Target, a RelE/ParE family toxin of a type II toxin-antitoxin system from Alphaproteobacteria: MALPLVSSFSYYGESDAGAIKSDVKNTYDAGTSRLKARTLSRLKILAGLPRSQWHEGYFKKLSGACEGLWEIRFEADNVQQRPLGFHISDSEFVILYWAREKGDKFVPKKACEIALRRKAQVLNNGNLKHALWLALE

Starting nanobody, numbered sequentially along the chain: QVQLVETGGGLVQAGGSLRLSCATSGFTFSSKFMGWYRQAPGKERELVASITSRGRARYADSVKGRFTISRDNAKNTISLEMNSLKPDDTAVYYCNIIEDFFGNAKNWGQGTQVTVSS

Co-folded model of the target and the binder:
């Protein structure tokens, strides 16, 4: 029995009066064209693979203080981009916090703490995640 | 040059249904991902439904199970079937080309008003 493909991505954000406040979205929107293109490319690759085939160069399960999280991995603008998230279901991955990595450490140092807090919040309140509207096939 | 014309809005009682239509021109429709957005008074415009060039649909959680997006590449149109309407669905509805995975878009039409009375 094959594992289901991740068919949808979502992102953390607060919704109030029809506005979404999200540092995940803000990081993307403020990024260069290169950052945007490489983000889209990496998510397209992940959506095209069964979870069992998610290559560690692209996607990695975290441990220790970051237990319960995964990181999406790519480089853009000479920065190691590390969006952090988790699988809320077999087919849906939620991006919780857009971290970066320098010298084998997350920037900011509290990236995992923030992401884990948001994971707990999303599990208790579905209004804290929003669909990532992918231009994917 | 891009033109997007929304029709089919109106006044409906809660629990009712409406079907919106969007006529498009000025671009290669069959290759574009399209979406329906809405904007309630005092709120930002939000994407509520999307459809890929091959017809795969996605929905905001607030409308999932009640709204259905569809496309007709022969007519260069998209539609939104809205069922079980609620007062919170009251908004101006717009169609557009989805430019990226956060739902950013340009070239807005006039929209079509949907009003759901309780």
């Amino acid at each position: 029995m094959a594992l289901p493909l991740v068919s949808s991505f979502s992102y953390y954000g607060e919704s109030d009066a029809g506005a979404i406040k999200s540092d995940v979205k803000n990081t993307y929107d403020a990024g260069t064209s290169r950052l945007k293109a490489r983000t889209l490319s990496r998510l397209k690759i992940l959506a095209g693979l069964p979870r069992s085939q998610w290559h560690e160069g692209y996607f990695k399960k975290l441990s220790g203080a970051c237990e319960g999280l995964w990181e999406i991995r790519f480089e853009a603008d000479n920065v190691q981009q590390r969006p952090l998230g988790f699988h809320i279901s077999d087919s849906e991955f939620v991006i919780l916090y857009w971290a970066r990595e320098k010298g084998d450490k997350f920037v900011p140092k509290k990236a995992c703490e923030i992401a884990l807090r948001r994971k707990a919040q999303v599990l208790n309140n579905g209004n804290l995640k929003h669909a990532l509207w992918l231009a994917l096939e | 040059q891009v033109q997007l014309v929304e029709t089919g809005g109106g006044l409906v009682q809660a629990g009712g249904s409406l079907r919106l239509s969007c006529a498009t021109s000025g671009f290669t429709f069959s290759s574009k991902f399209m979406g329906w957005y809405r904007q309630a008074p005092g709120k930002e415009r939000e994407l509520v439904a999307s459809i890929t060039s091959r017809g795969r649909a996605r929905y905001a959680d607030s409308v999932k199970g009640r709204f259905t997006i569809s496309r007709d590449n022969a007519k260069n149109t998209i539609s939104l079937e809205m069922n079980s309407l609620k007062p919170d669905d009251t908004a101006v509805y717009y169609c557009n080309i989805i430019e990226d995975f956060f739902g950013n878009a340009k070239n807005w039409g006039q929209g079509t008003q949907v009003t759901v009375s309780s």

The site combines the target's C-terminal tail, Leu132 to Glu137, with a helical face bearing Lys25, Tyr28, Asp29 and Leu40. The nanobody's CDR3 sits between the two, while CDR1, CDR2 and part of the framework line the tail. All structures and effects here are computed, and none has been confirmed by experiment.

## Mutant 1: Phe33→Trp and Phe101→Met

In CDR1, Phe33 touches the target's Ala135 and Glu137. In CDR3, Phe101 nestles among target residues including Tyr28, Leu40 and Leu134.

The mutant outperforms the start in silico and becomes the running best. Trp33 covers target residues Trp133 to Ala135, while Met101 keeps most of the pocket contacts and a backbone hydrogen bond to Trp133. Either substitution could be responsible.

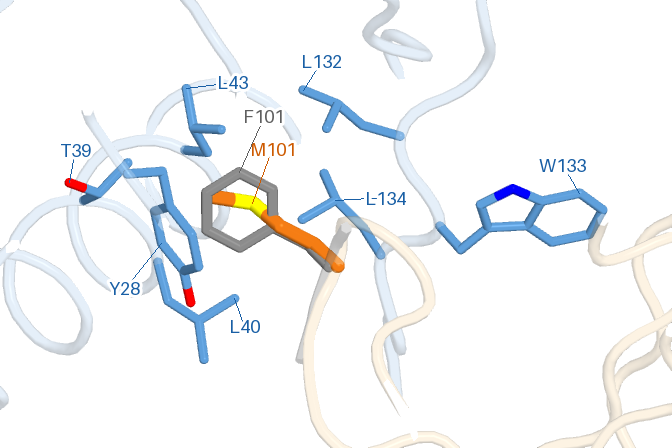
Phe101→Met, old side chain gray and new orange, with target residues including Tyr28, Leu40 and Leu134 in blue. The close-ups each come from a single predicted structure, whose polar contacts are dashed; the text goes by what most predictions agree on, which may be fewer bonds.

## Mutant 2: Ser50→Lys

Ser50 of CDR2 rests against the target's Trp133. With lysine, predicted binding is weaker. Lys50 adds a hydrogen bond to the Trp133 backbone, but fitting a long, charged side chain here may cost more than that bond returns.

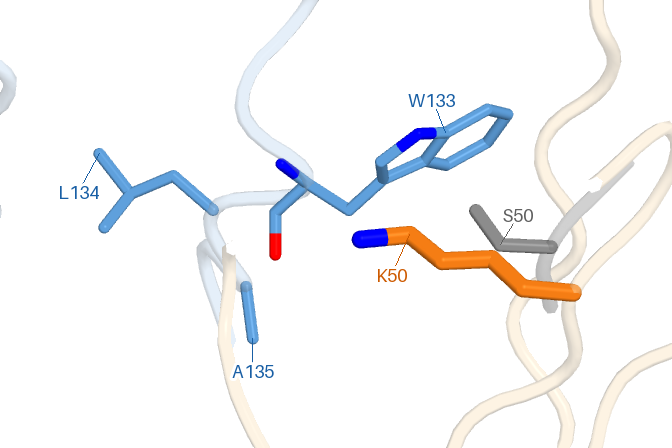
Ser50→Lys beside target Trp133, Leu134 and Ala135.

## Mutant 3: Arg56→Ser and Met101→Phe

Arg56 in CDR2 hydrogen-bonds to the target's Leu136 backbone, and Met101 fills the hydrophobic pocket. The pair comes out far behind in the prediction, with no reliable docking. Phe101 fitted in the starting design, so suspicion falls on losing Arg56 or on combining Phe101 with Trp33.

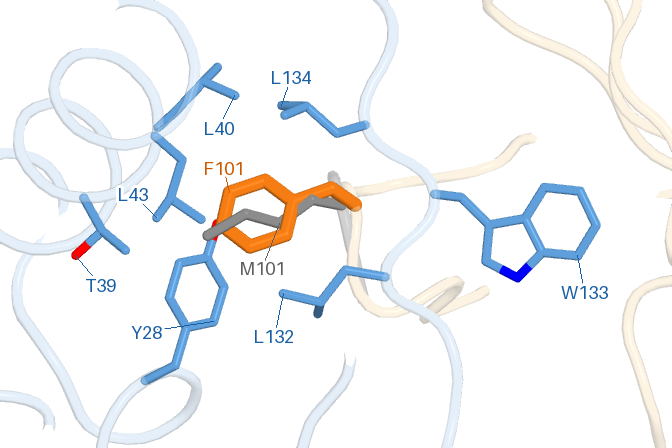
Met101→Phe among target Tyr28, Leu40, Leu43 and Leu134.

## Mutant 4: Asp100→Arg

Asp100 in CDR3 touches the target's Tyr28 and lies near the like-charged Asp29. Arginine is predicted to diminish binding greatly. The model cannot settle on a placement, so the charge reversal evidently fails to make up for whatever aspartate provides.

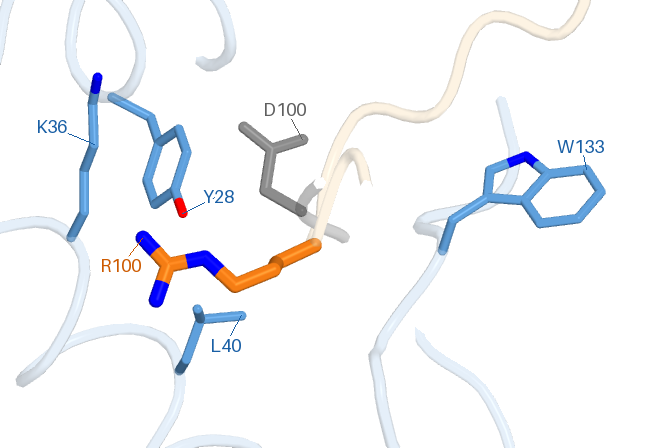
Asp100→Arg near target Tyr28, Lys36 and Leu40.

## Mutant 5: Phe102→Tyr

Phe102 of CDR3 sits against the target's Tyr11, Lys25, Tyr28 and Leu132. The mutant underperforms badly in silico and has no dependable binding mode. Tyrosine adds only a hydroxyl, which suggests a snug site with little tolerance for a polar tip.

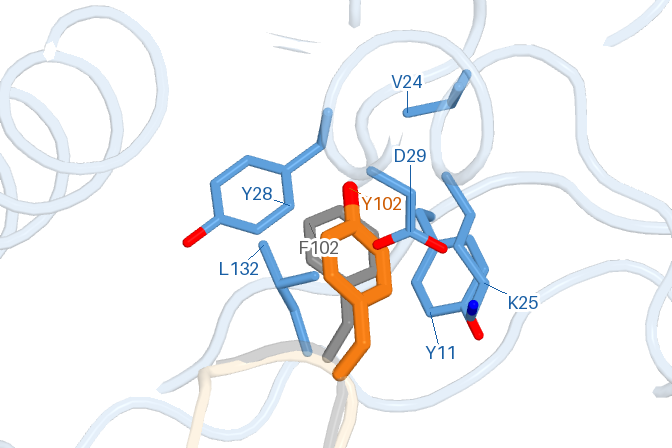
Phe102→Tyr among target Tyr11, Lys25, Tyr28 and Leu132.

## Mutant 6: Asp100→Glu

This lengthens the acid beside the target's Tyr28 and Asp29 by one carbon. Predicted binding is much weaker. Glu100 forms a salt bridge with target Lys44 and reaches Leu40 and Ala135, but the nanobody shifts and loses contacts elsewhere. Preserving the charge is apparently not enough.

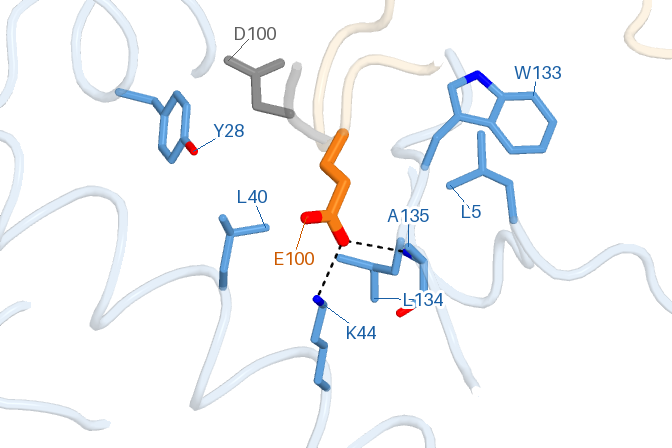
Asp100→Glu with target Tyr28, Leu40, Lys44 and Ala135.

## Mutant 7: Ser53→Glu and Asn104→Tyr

Ser53 in CDR2 grazes the target's Glu137, while Asn104 in CDR3 hydrogen-bonds to target Lys25 and Asp29. The mutant comes out behind in the prediction. Neither new residue holds a lasting contact, so the lost hydrogen bonds or an added acid near Glu137 could be the cause.

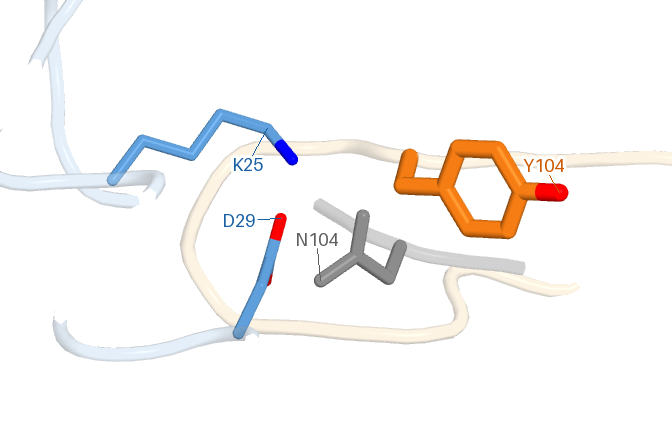
Asn104→Tyr near target Lys25 and Asp29.

## Mutant 8: Arg56→Asn and Asp100→Phe

Arg56 bonds to the target's Leu136 backbone, and Asp100 leans on target Tyr28. Together the substitutions are predicted to diminish binding sharply, leaving no trustworthy complex. The single substitutions at Asp100 make it a plausible culprit, though Arg56 may contribute.

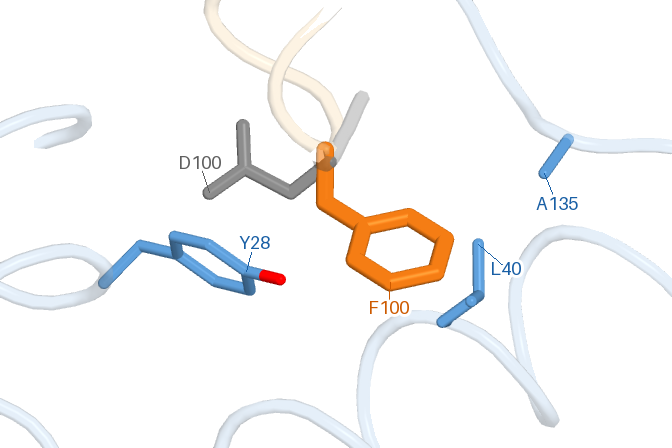
Asp100→Phe near target Tyr28, Leu40 and Ala135.

## Mutant 9: Arg54→Lys and Phe102→Leu

Arg54 in CDR2 lies against the target's Glu137, and Phe102 occupies the site by target Tyr11 and Tyr28. This mutant falls far behind in the prediction and docks only uncertainly. Leucine may underfill the space left by the ring, but the two effects cannot be separated.

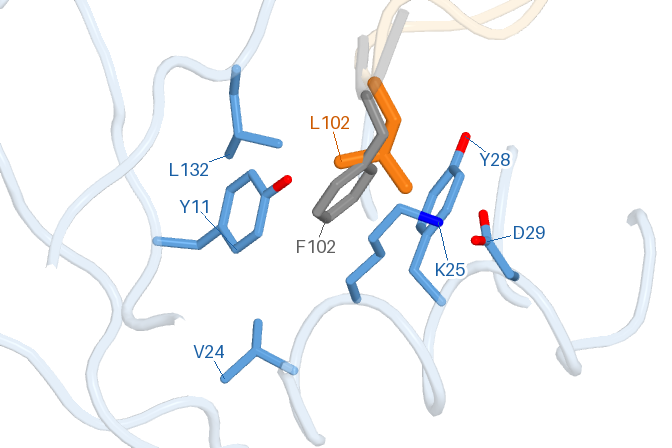
Phe102→Leu among target Tyr11, Lys25, Tyr28 and Leu132.

## Mutant 10: Arg54→Gly and Asp100→Ser

Both side chains shrink, one from beside the target's Glu137 and the other from beside its Tyr28. Predicted binding is far weaker, and no convincing arrangement emerges. Every Asp100 replacement so far has fared poorly, perhaps because aspartate helps shape CDR3, although Gly54 confounds this case.

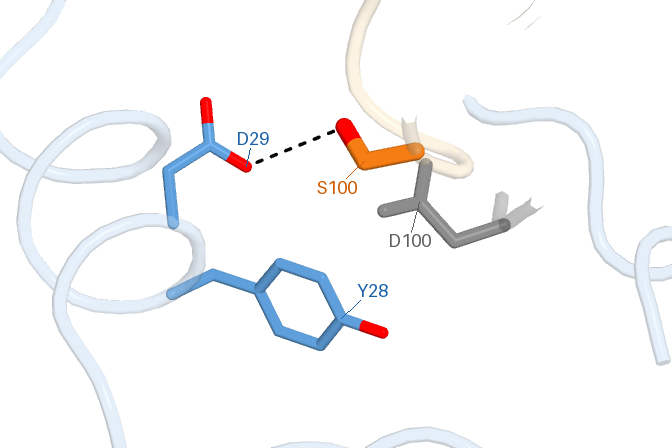
Asp100→Ser near target Tyr28 and Asp29.

## Mutant 11: Trp33→Met and Tyr59→Asp

Trp33 covers the target's Trp133, Leu134 and Ala135, whereas Tyr59 in CDR2 only brushes Trp133.

The pair is predicted to boost binding and becomes the running best. Met33 keeps all three partners, Asp59 remains peripheral, and the nanobody's Arg58 gains a hydrogen bond to the target's Leu132 backbone. Flexible methionine may follow the tail more comfortably, but Asp59 could equally matter.

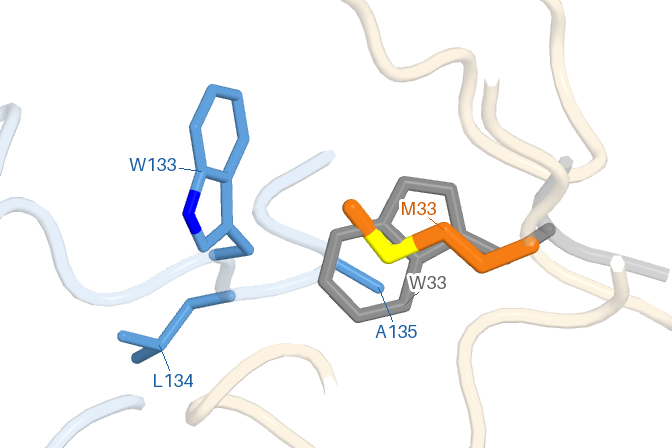
Trp33→Met against target Trp133, Leu134 and Ala135.

## Mutant 12: Met101→Ile

Met101 reaches the target's Thr39, Leu40 and Leu43 as well as Tyr28 and the tail. Isoleucine underperforms in silico. It keeps the backbone bond to Trp133 but loses those first three contacts, probably because its shorter, branched side chain cannot reach as deep.

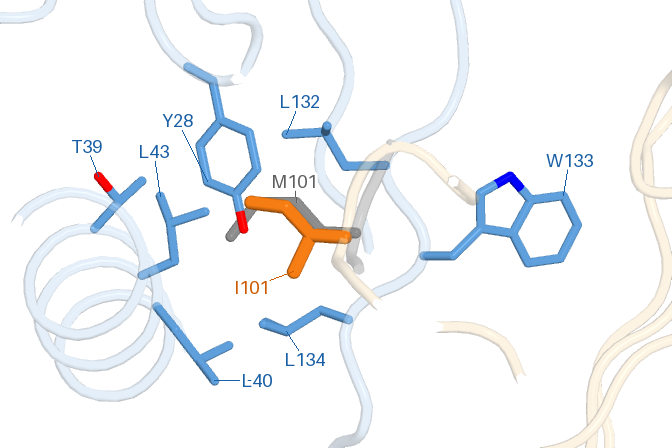
Met101→Ile among target Tyr28, Thr39, Leu40 and Leu43.

## Mutant 13: Asn104→Glu

Asn104 hydrogen-bonds to both Lys25 and Asp29 of the target. Predicted binding is essentially unchanged, and the running best stays. Glu104 forms a salt bridge with Lys25 but gives up Asp29, plausibly an even trade.

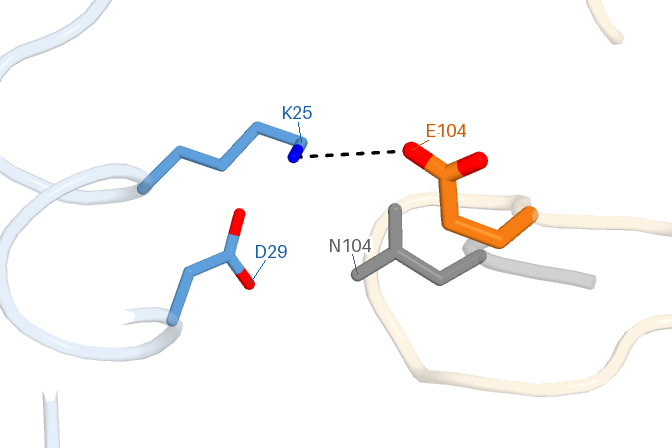
Asn104→Glu beside target Lys25 and Asp29.

## Mutant 14: Arg54→Thr and Arg58→Ile

Arg54 touches the target's Glu137, while Arg58, also in CDR2, lies on target Trp133 and bonds to the Leu132 backbone. The mutant comes out behind in the prediction. Ile58 retains Trp133 but cannot make the side-chain hydrogen bond, and the nanobody's Thr54 and Thr52 both let go of Glu137. Either loss could explain the result.

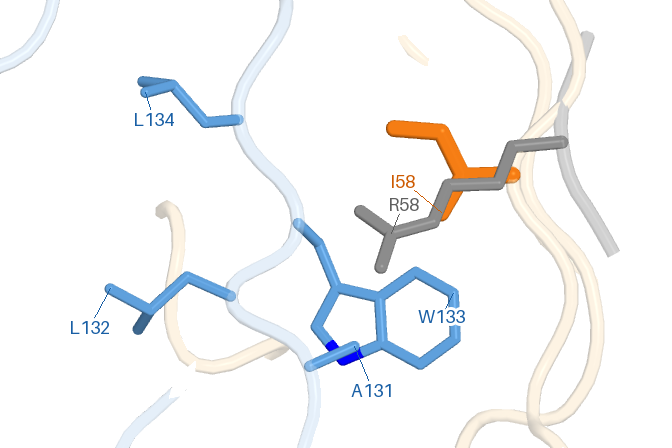
Arg58→Ile near target Ala131, Leu132 and Trp133.

## Mutant 15: Met101→Gln

Met101 fills the pocket lined by the target's Tyr28, Leu40, Leu43 and Leu134. Glutamine is predicted to diminish binding severely. The nanobody shifts, and Gln101 keeps only the backbone bond to Trp133. Its length resembles methionine's, so the likely problem is a polar amide in a greasy pocket.

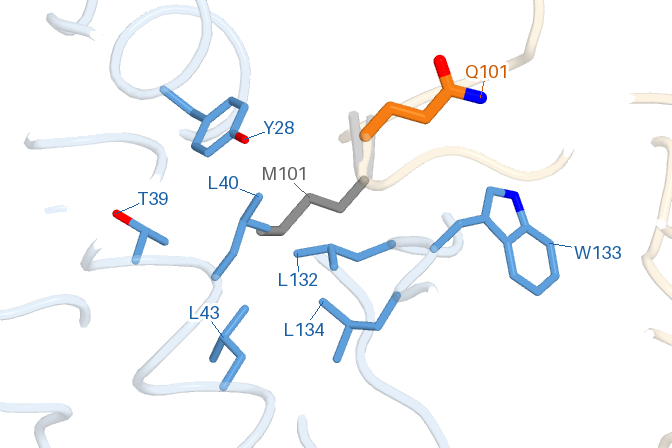
Met101→Gln among target Tyr28, Leu40, Leu43 and Leu134.

## Mutant 16: Ser50→Gly

This removes the small side chain resting on the target's Trp133. The mutant outperforms the running best in silico and replaces it. Gly50 hardly meets Trp133, but the nanobody's Arg56 and Arg58 gain hydrogen bonds to the target backbone at Ser7 and Phe9. Given the lysine result, extra room here probably lets the surfaces seat better.

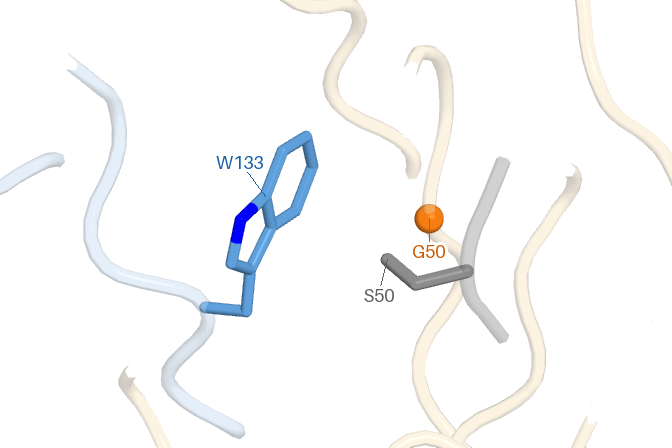
Ser50→Gly beside target Trp133.

## Mutant 17: Asn104→Arg

In the running best, Asn104 hydrogen-bonds to the target's Asp29. With arginine, predicted binding is stronger, and the substitution is kept. Arg104 forms a salt bridge with Asp29, while the nanobody's Asp100 no longer sits close to that acid or touches Tyr28. Gaining an attraction while easing a repulsion may be why arginine helps where glutamate only breaks even.

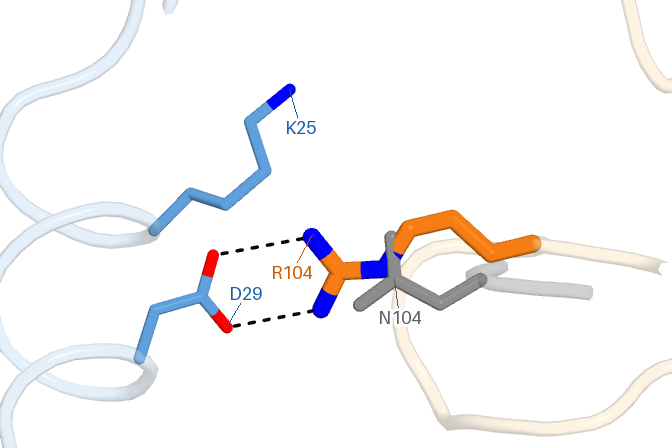
Asn104→Arg beside target Lys25 and Asp29.

## Mutant 18: Thr52→Leu and Arg54→Ile

Thr52 in CDR2 touches the target's Ala135, and Arg54 now forms a salt bridge with target Glu137. The pair underperforms in silico. Both new side chains settle on target Leu136, but that hydrophobic contact seems not to repay the lost salt bridge and other contacts.

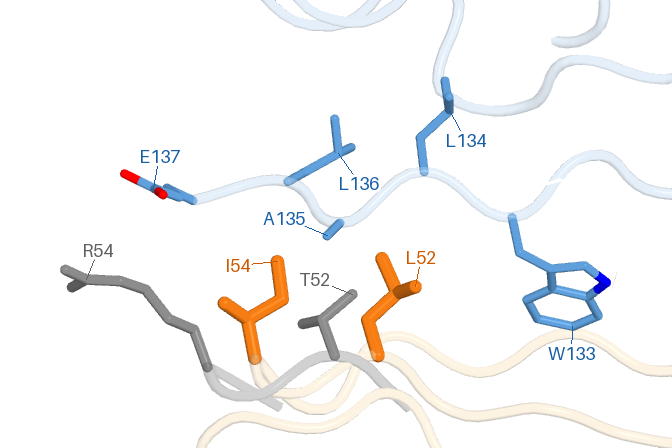
Thr52→Leu and Arg54→Ile along the target's tail, Trp133 to Glu137.

## The final design and the target's preferences

The overall best is mutant 17, which carries Phe33→Met, Ser50→Gly, Tyr59→Asp, Phe101→Met and Asn104→Arg. Its modelled interface is confident, and its predicted binding is far stronger than the start's.

Final sequence: QVQLVETGGGLVQAGGSLRLSCATSGFTFSSKMMGWYRQAPGKERELVAGITSRGRARDADSVKGRFTISRDNAKNTISLEMNSLKPDDTAVYYCNIIEDMFGRAKNWGQGTQVTVSS

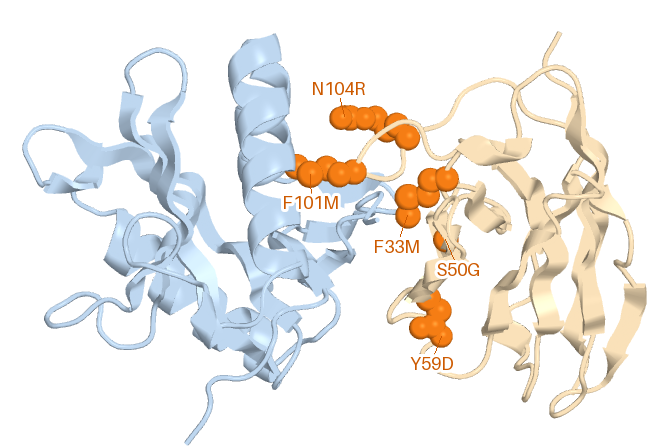
The whole final complex, target pale blue and nanobody pale orange, with side chains that differ from the start as orange spheres.

In the nanobody's CDR3, the predictions favor a long hydrophobic side chain such as methionine at 101, phenylalanine at 102, and arginine at 104 opposite the target's Asp29. They also favor keeping Asp100, although its final contacts do not explain why.

Along the target's tail, they favor glycine at nanobody position 50 and Met33 together with Asp59, a pair whose contributions are unresolved. The nanobody's Arg54, Arg56 and Arg58 supply salt bridges and hydrogen bonds and look worth keeping, though none is tested alone.

The choices to avoid, by these predictions, are a short branched or polar side chain at 101, an added hydroxyl at 102, a long charged residue at 50, and even a conservative replacement of Asp100.